The target is an AsnC/Lrp ligand binding domain-containing protein from Nitrososphaerota, annotated as a transcription regulator, and the sequence used here may be a single domain of it. The site spans two helical stretches and the neighbouring loops and strand. The binder is an antibody Fv, and its residues are labelled heavy or light to distinguish them from the target's. All structures and binding changes described here come from computational prediction, and none has been measured in the laboratory.

Target sequence: MEKSSVTYAPPEAAFIMINCEMGYELSVEEELRNITGITEIERTIGNYDIVAKVEVQSVKTLRDIITFKIRRIKEVRSTTTLMCIDSTLPMIAQ

Starting design: VH: EVQLVESGGGLVKPGGSLKLSCAASGFTFGKFGMSWVRQTPEKRLELVAHIMRGTNKQYYPDTVKGRFTISRDNAKNTLYLQMSSLKSEDTAMYYCTRVPYNTFAMAYWGQGTTLTVSS VL: DIVMTQSHKFMSTSVGDRVSITCKASQDTLEFAAWYQQRPGQSPKLLIYSASNRFTGVPDRFTGSGSGTDFTFTISSVQAEDLAVYYCQQHYDTPFTFGGGTKLEIK

Predicted structure:
């Protein structure tokens, strides 16, 4: 995190729930880590195989990352987007 | 404060090997991707290695693929670049960098360490 | 690889002037361009990321704009300390490539 003053999250954030072709969860996770804007990635058990957090400056950029980066990974079967409630309150630098 | 300190540069003959180190402090090292960027005598900047947070995936441009290996030791807060089969074209200042917020803009740069490859 | 082209290697200006440096990407990079300043003898310093976002501590006179393939970096009122080489960089896809640099000379 940067320390110069007040730390803010980027304006737009979403969780992307991802289902992969069976057996490809690790390779999809590795591809996701190269994608600009993805700040968190977790493998999960349940209805989704991976949950990724995307933090970017605009909804247009969010859609473009999902469409042209995430969904272009070969073994990604589907994605579901949950938009985060944006917070503009200052955070204390840690 | 974020600090990155490179070391291990020097003079090496063509075909030789050298390992660079980058000591990191002031942040949780394992939570960030790291890169090596070199600056040639002609002042061109080139990313020569990138490692994702953790150690699972590494990236190299074709100019160094097969000859350079990036690695990290999260327990020691240290990034490494193992270089082999060195060529005169590898002569450069080598910078350790950190990528914040997964924007892949290199926000923090070390002071650099110089590699010279000559006969 | 995405090629970043800065068409001017040198630009000359005077204190107080507005100057703009351009950078063109060989393919769409969305908004993901960054600008760096390197003063003589120093490491590069990030000024702008994601086309228009000033990095922490960067003065207001430095701005960035553009998207896709065409990006512009502007200094609204040049100061003597702005003597440096300015590099663009795409941070959209690996390898995260740099432009060749534009040296700003202050008269």
């Amino acid at each position: 995190m940067e320390k110069s003053s007040v730390t803010y999250a980027p304006p737009e954030a979403a969780f992307i729930m991802i289902n992969c072709e069976m057996g490809y969860e690790l390779s999809v996770e590795e591809e996701l880590r190269n994608i600009t804007g993805i700040t968190e990635i977790e493998r999960t058990i349940g209805n989704y195989d991976i949950v990724a957090k995307v933090e970017v400056q605009s909804v247009k950029t969010l859609r473009d990352i999902i469409t042209f980066k995430i969904r272009r990974i070969k073994e990604v079967r589907s994605t579901t987007t949950l938009m985060c409630i944006d917070s503009t309150l200052p955070m204390i630098a840690q | 404060e974020v600090q990155l300190v490179e070391s291990g540069g020097g003079l090496v003959k063509p075909g030789g090997s050298l390992k660079l180190s980058c000591a990191a402090s002031g942040f949780t090292f394992g939570k960030f991707g790291m890169s090596w960027v070199r600056q040639t005598p002609e002042k061109r900047l080139e990313l020569v290695a990138h490692i994702m947070r953790g150690t699972n995936k590494q990236y190299y441009p074709d100019t160094v693929k097969g000859r350079f290996t990036i690695s990290r030791d999260n327990a020691k807060n240290t990034l490494y670049l193992q270089m082999s089969s060195l060529k005169s074209e590898d002569t450069a200042m080598y910078y350790c960098t950190r990528v914040p917020y997964n924007t892949f803009a290199m926000a923090y740069w070390g002071q650099g360490t110089t590699l010279t490859v000559s006969s | 690889d995405i090629v970043m082209t800065q068409s001017h290697k040198f630009m000359s200006t005077s204190v107080g002037d507005r100057v703009s440096i351009t950078c063109k990407a060989s393919q769409d990079t969305l908004e993901f361009a960054a600008w760096y300043q390197q003063r003589p003898g120093q490491s590069p310093k990030l000024l702008i990321y994601s086309a228009s976002n000033r990095f922490t501590g960067v003065p207001d006179r430095f701005t960035g704009s553009g998207s896709g393939t065409d990006f512009t970096f502007t200094i609204s009122s040049v100061q003597a300390e702005d003597l440096a080489v300015y590099y663009c960089q795409q941070h959209y896809d690996t390898p995260f490539t740099f432009g060749g640099g534009t040296k700003l000379e202050i008269k």

Numbering runs sequentially along each chain and follows no antibody convention. At the start, the heavy chain meets target E31, N34 and the loop and strand from T36 to T39. The light chain meets T36, Q57 and the helix bearing T61, D64, I65 and K69. Each candidate is built from the incumbent, the best design so far, and compared with it.

## Candidate 1

With heavy R53Y + light E31R, the modelled interface deteriorates. Heavy R53, in CDR-H2, sits near the similarly charged target R33, while light E31, in CDR-L1, lies against Q57 and hydrogen-bonds to T61. Tyrosine could relieve the repulsion, whereas arginine reverses the charge of a residue already engaged. No reliable binding geometry emerges, so contacts cannot apportion the loss, and the starting design remains the incumbent.

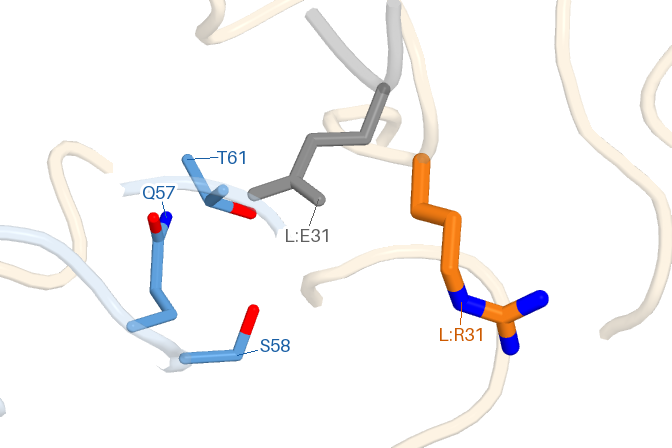
Light E31R beside target Q57, S58 and T61, with the old side chain gray, the new one orange and target residues blue. Here and below, any dashes link polar atoms that lie close in one sampled model; only those that persist from model to model count as bonds in the text.

## Candidate 2

Heavy T103Y + light Y92W has a strongly positive predicted effect. Heavy T103, in CDR-H3, offers only a backbone hydrogen bond to target T36. The tyrosine rests against G37, T39, P90 and I92 and hydrogen-bonds to the backbone of E55. In CDR-L3, light Y92 contacts only K69, whereas the broader tryptophan also covers T36 and I65.

Light H91 loses its bond to T36, but heavy R98 and N102 gain hydrogen bonds to the backbone of the target's C-terminal tail, at Q94 and A93 respectively. Greater burial and recruitment of the tail plausibly explain the gain, although neither change is isolated. Both enter the incumbent.

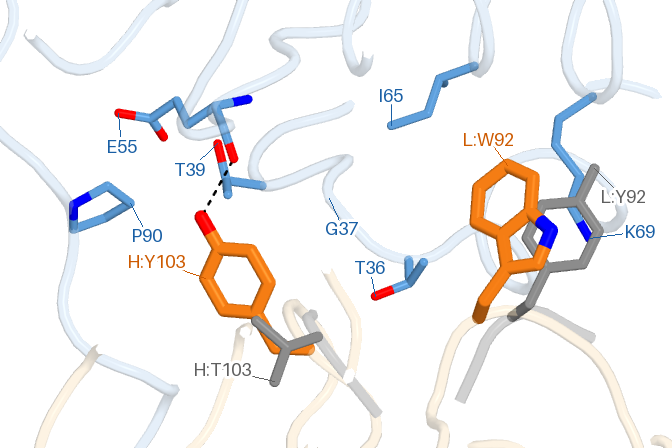
Heavy T103Y + light Y92W with target T36, G37, T39, E55, I65, K69 and P90.

## Candidate 3

The modelled interface deteriorates sharply under light F32Q + light F55W. Light F32, in CDR-L1, covers target T36, T61 and I65, while glutamine only grazes the threonines. Light F55, in CDR-L2, lies against I92 and Q94, but tryptophan finds no stable partner. The antibody shifts, and CDR-H3 loses contacts with the tail. A polar residue may suit the first patch poorly, or a larger ring may not fit the second. The incumbent stands.

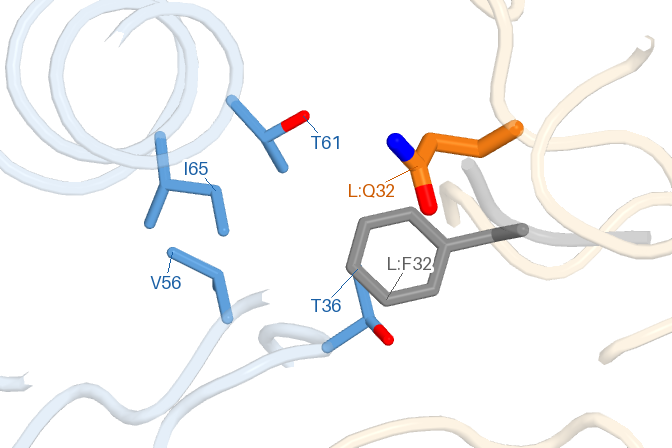
Light F32Q with target T36, V56, T61 and I65.

## Candidate 4

Heavy T55A + light D28S is predicted to be harmful. Heavy T55, in CDR-H2, touches target E30, and light D28, in CDR-L1, forms a salt bridge with K60, although it also lies near the acidic D64. Neither shorter replacement keeps a lasting contact, and the antibody moves, giving up tail contacts. These peripheral residues may help to fix its orientation, and both are retained.

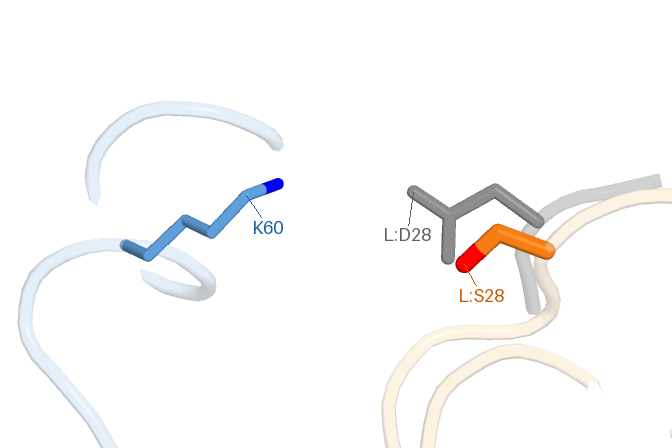
Light D28S with target K60.

## Candidate 5

For heavy N102F + heavy F104S, the predicted effect is negative. Heavy N102 ties CDR-H3 to separate parts of the target, pairing its backbone with G37 and hydrogen-bonding to the backbone of M91 and A93. Phenylalanine, whose side chain cannot form such bonds, lies instead against I38, T39 and I41. Serine at heavy 104 gives up the ring's coverage of N34, I35 and T36 for a faint contact with T36. Either loss could underlie the altered binding geometry, and neither change is kept.

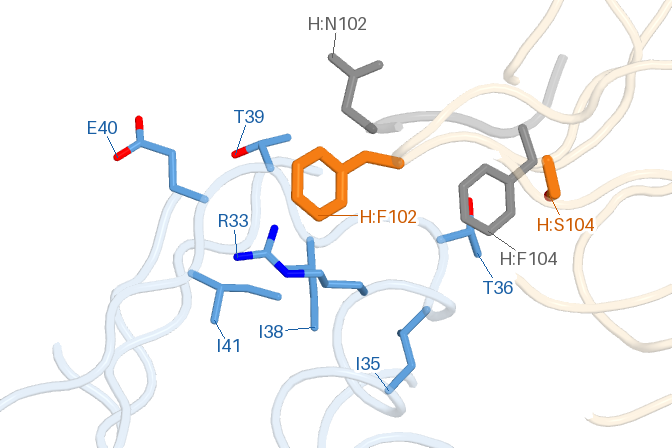
Heavy N102F + heavy F104S with target R33, I35, T36, I38, T39, E40 and I41.

## Candidate 6

Heavy F104Y + heavy Y108W makes the modelled interface deteriorate. Tyrosine at heavy 104 hydrogen-bonds to target N34 but no longer covers I35 and T36. Further along CDR-H3, tryptophan loses the marginal contact that heavy Y108 makes with Q94. The antibody shifts, and heavy Y101 gains a bond to R33 as tail contacts disappear. The new hydrogen bonds apparently do not compensate for the lost packing, so the incumbent is unchanged.

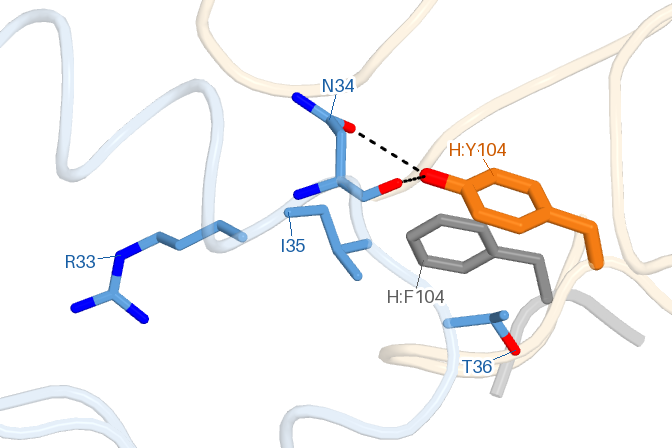
Heavy F104Y with target R33, N34, I35 and T36.

## Candidate 7

Heavy N102I + light S50T is predicted to be very harmful. Isoleucine loses the asparagine's links to target G37, M91 and A93 and touches K3 instead. In CDR-L2, the backbone hydrogen bond from light S50 to Q57 gives way to a slight contact, and the antibody is displaced. Together with candidate 5, this suggests that heavy 102 needs its polar amide, although both tests include a second change. The pair is discarded.

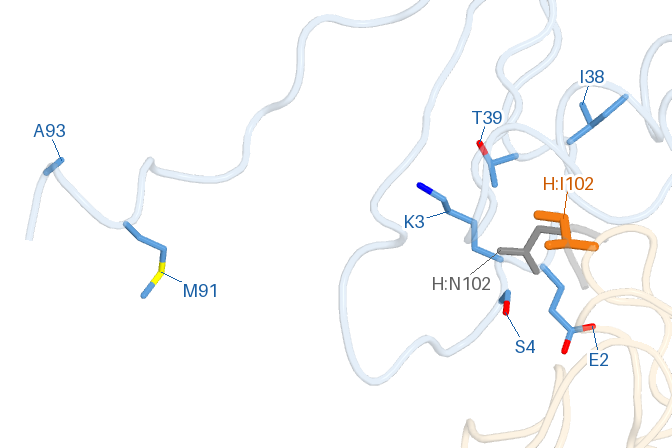
Heavy N102I with target E2, K3, S4, I38, T39, M91 and A93.

## Candidate 8

With heavy F104L alone, the modelled interface improves. Leucine covers target N34, I35 and T36 just as phenylalanine does, and light N53 loses a contact with L89, so the contacts do not explain the gain. A smaller, more flexible hydrophobic side chain may simply fit this surface better. The candidate becomes the incumbent.

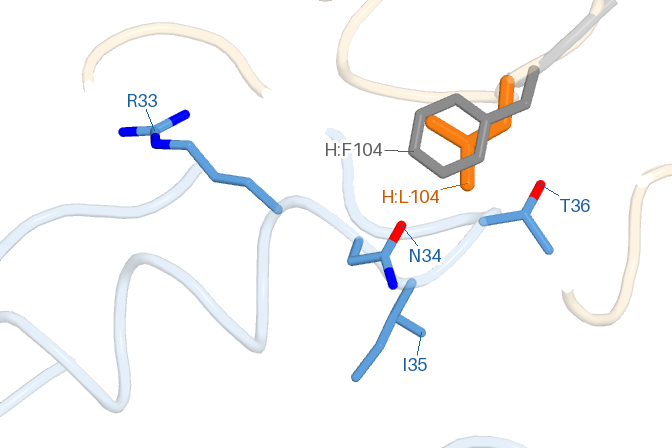
Heavy F104L with target R33, N34, I35 and T36.

## Candidate 9

The predicted effect of heavy Y103N + light S52R is negative. Asparagine only brushes target T36, abandoning the tyrosine's contacts with G37, T39, P90 and I92 and its bond to E55. In CDR-L2, arginine turns a marginal contact with Q57 into a hydrogen bond, yet the antibody shifts and loses tail contacts. The result is consistent with a need for a large ring at heavy 103, and neither change is carried forward.

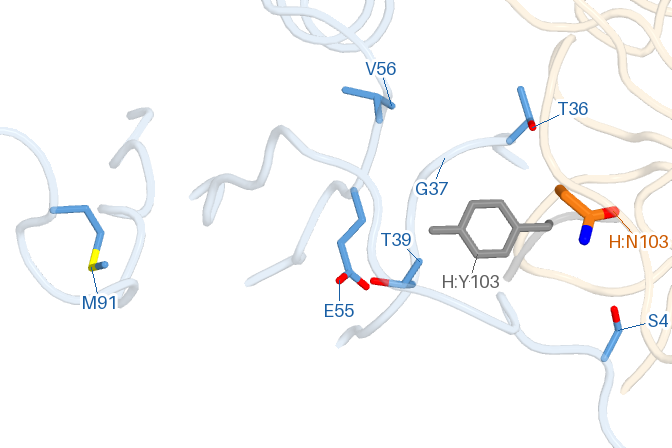
Heavy Y103N with target S4, T36, G37, T39, E55, V56 and M91.

## Candidate 10

Heavy M52Y + light L30N is predicted to be helpful. In CDR-H2, methionine merely rests against target N34, whereas tyrosine hydrogen-bonds to it and also reaches R33. In CDR-L1, asparagine preserves the leucine's contacts with T61 and D64 and adds hydrogen bonds to K60 and D64. Both changes appear to suit polar helical surfaces, adding bonds without sacrificing packing. Their separate contributions are unknown, and both join the incumbent.

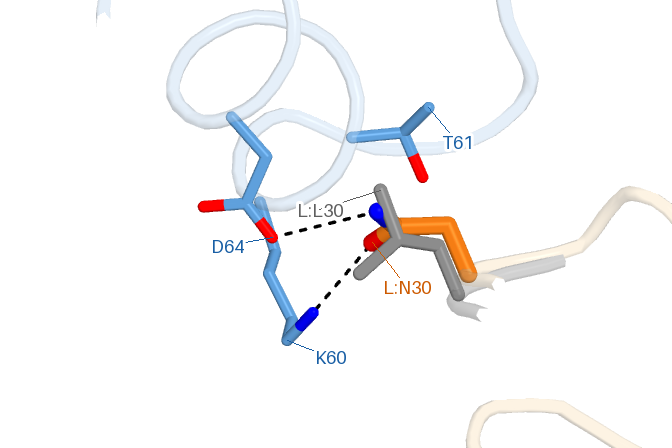
Light L30N with target K60, T61 and D64.

## Candidate 11

Under light Y49A, the modelled interface deteriorates. This framework tyrosine lies against target I92 and hydrogen-bonds to its backbone, and alanine does neither. The antibody shifts, and heavy F32, R98 and P100 lose tail contacts, which a new salt bridge from heavy R53 to E30 does not offset. As the change is made alone, it offers direct support for light Y49 as an anchor of the tail. The tyrosine stays.

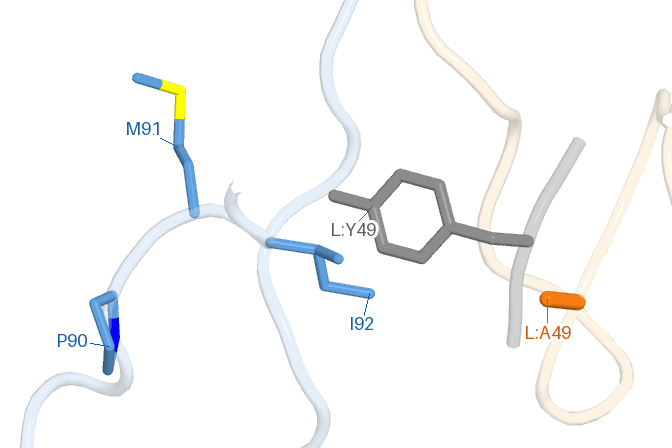
Light Y49A with target P90, M91 and I92.

## Candidate 12

Heavy Y108F is predicted to be harmless, though it brings no clear gain. In the present incumbent, the tyrosine hydrogen-bonds to target Q94, while phenylalanine, lacking the hydroxyl, simply lies against it. A bond to the chain's last residue may be worth little because water can readily replace it. The incumbent is retained.

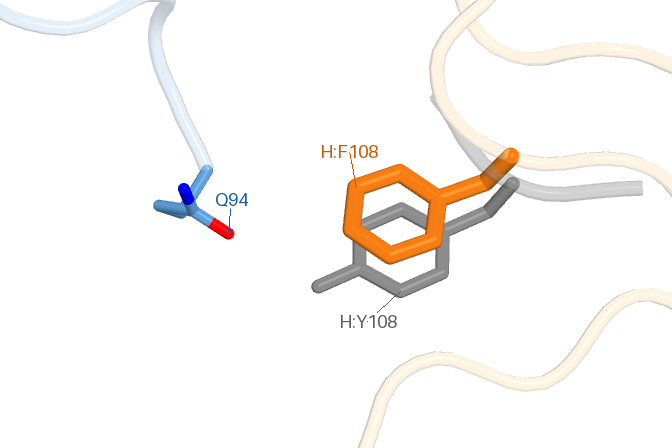
Heavy Y108F with target Q94.

## Candidate 13

For heavy L104N + light S52N, the predicted effect is negative. Leucine covers target N34, I35 and T36 and makes a backbone hydrogen bond to T36, but the similarly sized asparagine makes only glancing contact. Light N52 gains a hydrogen bond to Q57 and heavy R53 a salt bridge to E30, while the repositioned antibody loses tail contacts. Hydrophobicity at heavy 104 may matter more than these additions, and the pair is set aside.

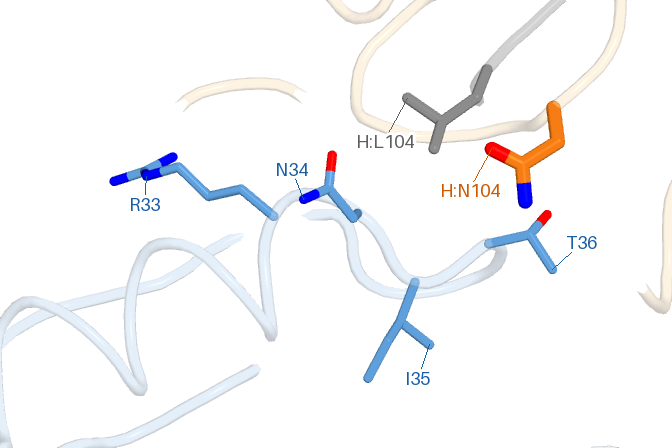
Heavy L104N with target R33, N34, I35 and T36.

## Candidate 14

Heavy L104N + light D93S is predicted to be harmful. Asparagine again scarcely reaches target N34 and T36, and serine removes the salt bridge between CDR-L3 and K69. The antibody shifts and loses tail contacts. Recurrence with a different partner points towards heavy L104N, leaving the cost of the lost salt bridge unresolved. Neither change is adopted.

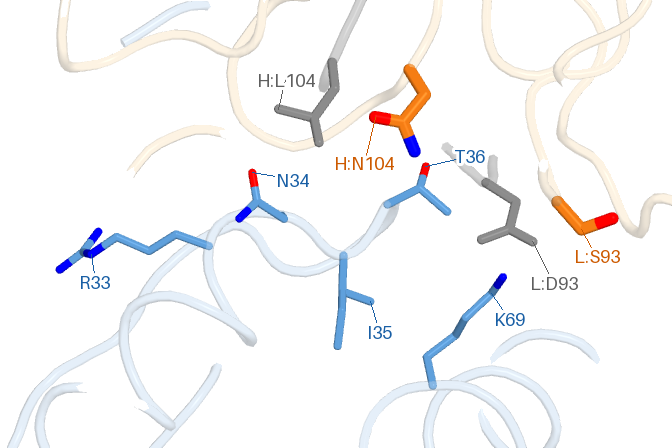
Heavy L104N + light D93S with target R33, N34, I35, T36 and K69.

## Candidate 15

Heavy Y108K leaves the modelled interface essentially unchanged. Lysine loses the hydrogen bond to target Q94 and makes no persistent contact in its place. With candidate 12, this suggests that heavy 108 contributes little, and that the loss in candidate 6 more likely arises from heavy F104Y, although tryptophan's bulk cannot be excluded. The incumbent stands.

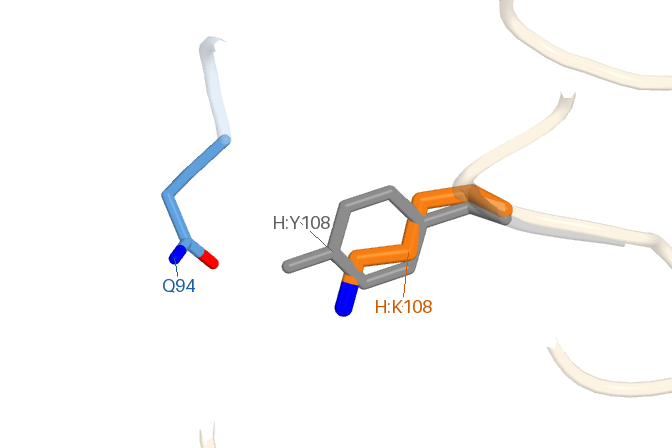
Heavy Y108K with target Q94.

## What the target favors

The best design overall is candidate 10, which carries heavy M52Y + T103Y + F104L and light L30N + Y92W. Its interface is predicted with confidence and is far better than the starting one in the model.

Final design: VH: EVQLVESGGGLVKPGGSLKLSCAASGFTFGKFGMSWVRQTPEKRLELVAHIYRGTNKQYYPDTVKGRFTISRDNAKNTLYLQMSSLKSEDTAMYYCTRVPYNYLAMAYWGQGTTLTVSS VL: DIVMTQSHKFMSTSVGDRVSITCKASQDTNEFAAWYQQRPGQSPKLLIYSASNRFTGVPDRFTGSGSGTDFTFTISSVQAEDLAVYYCQQHWDTPFTFGGGTKLEIK

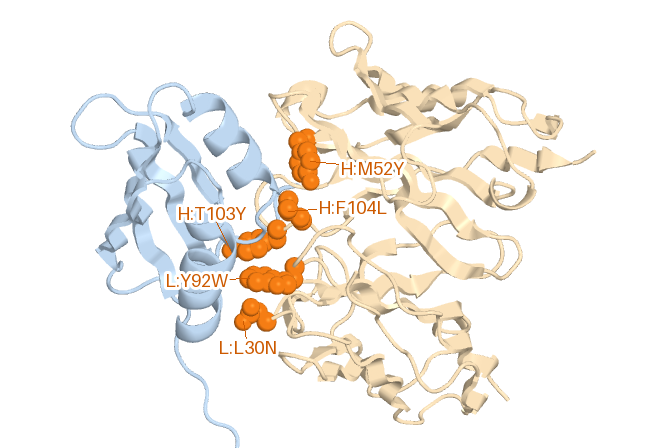
The final complex, with the target pale blue, the binder pale orange and side chains that differ from the start as orange spheres.

The predictions favor a binder that holds the target's N34 to T39 segment together with its C-terminal tail. In CDR-H3, this means asparagine at heavy 102 for backbone hydrogen bonds, tyrosine at heavy 103 to span G37, T39, P90 and I92, and a hydrophobic residue at heavy 104, where leucine outperforms phenylalanine. Light Y49 supports the tail from the framework.

On the helices, the favored design places aromatic light F32 and W92 over I65, and hydrogen-bonding heavy Y52 and light N30 against N34 and K60/D64 respectively. It also keeps the acidic light D28, E31 and D93. Evidence for these residues comes from paired changes and is less specific, while heavy 108 tolerates both phenylalanine and lysine.

The predictions argue against hydrophobic replacements at heavy 102, small polar residues at heavy 103 or 104, and removal of the light Y49 ring. Above all, they disfavor gaining a peripheral bond at the expense of the tail, whose contacts are lost in part in every poorer candidate with an interpretable structure.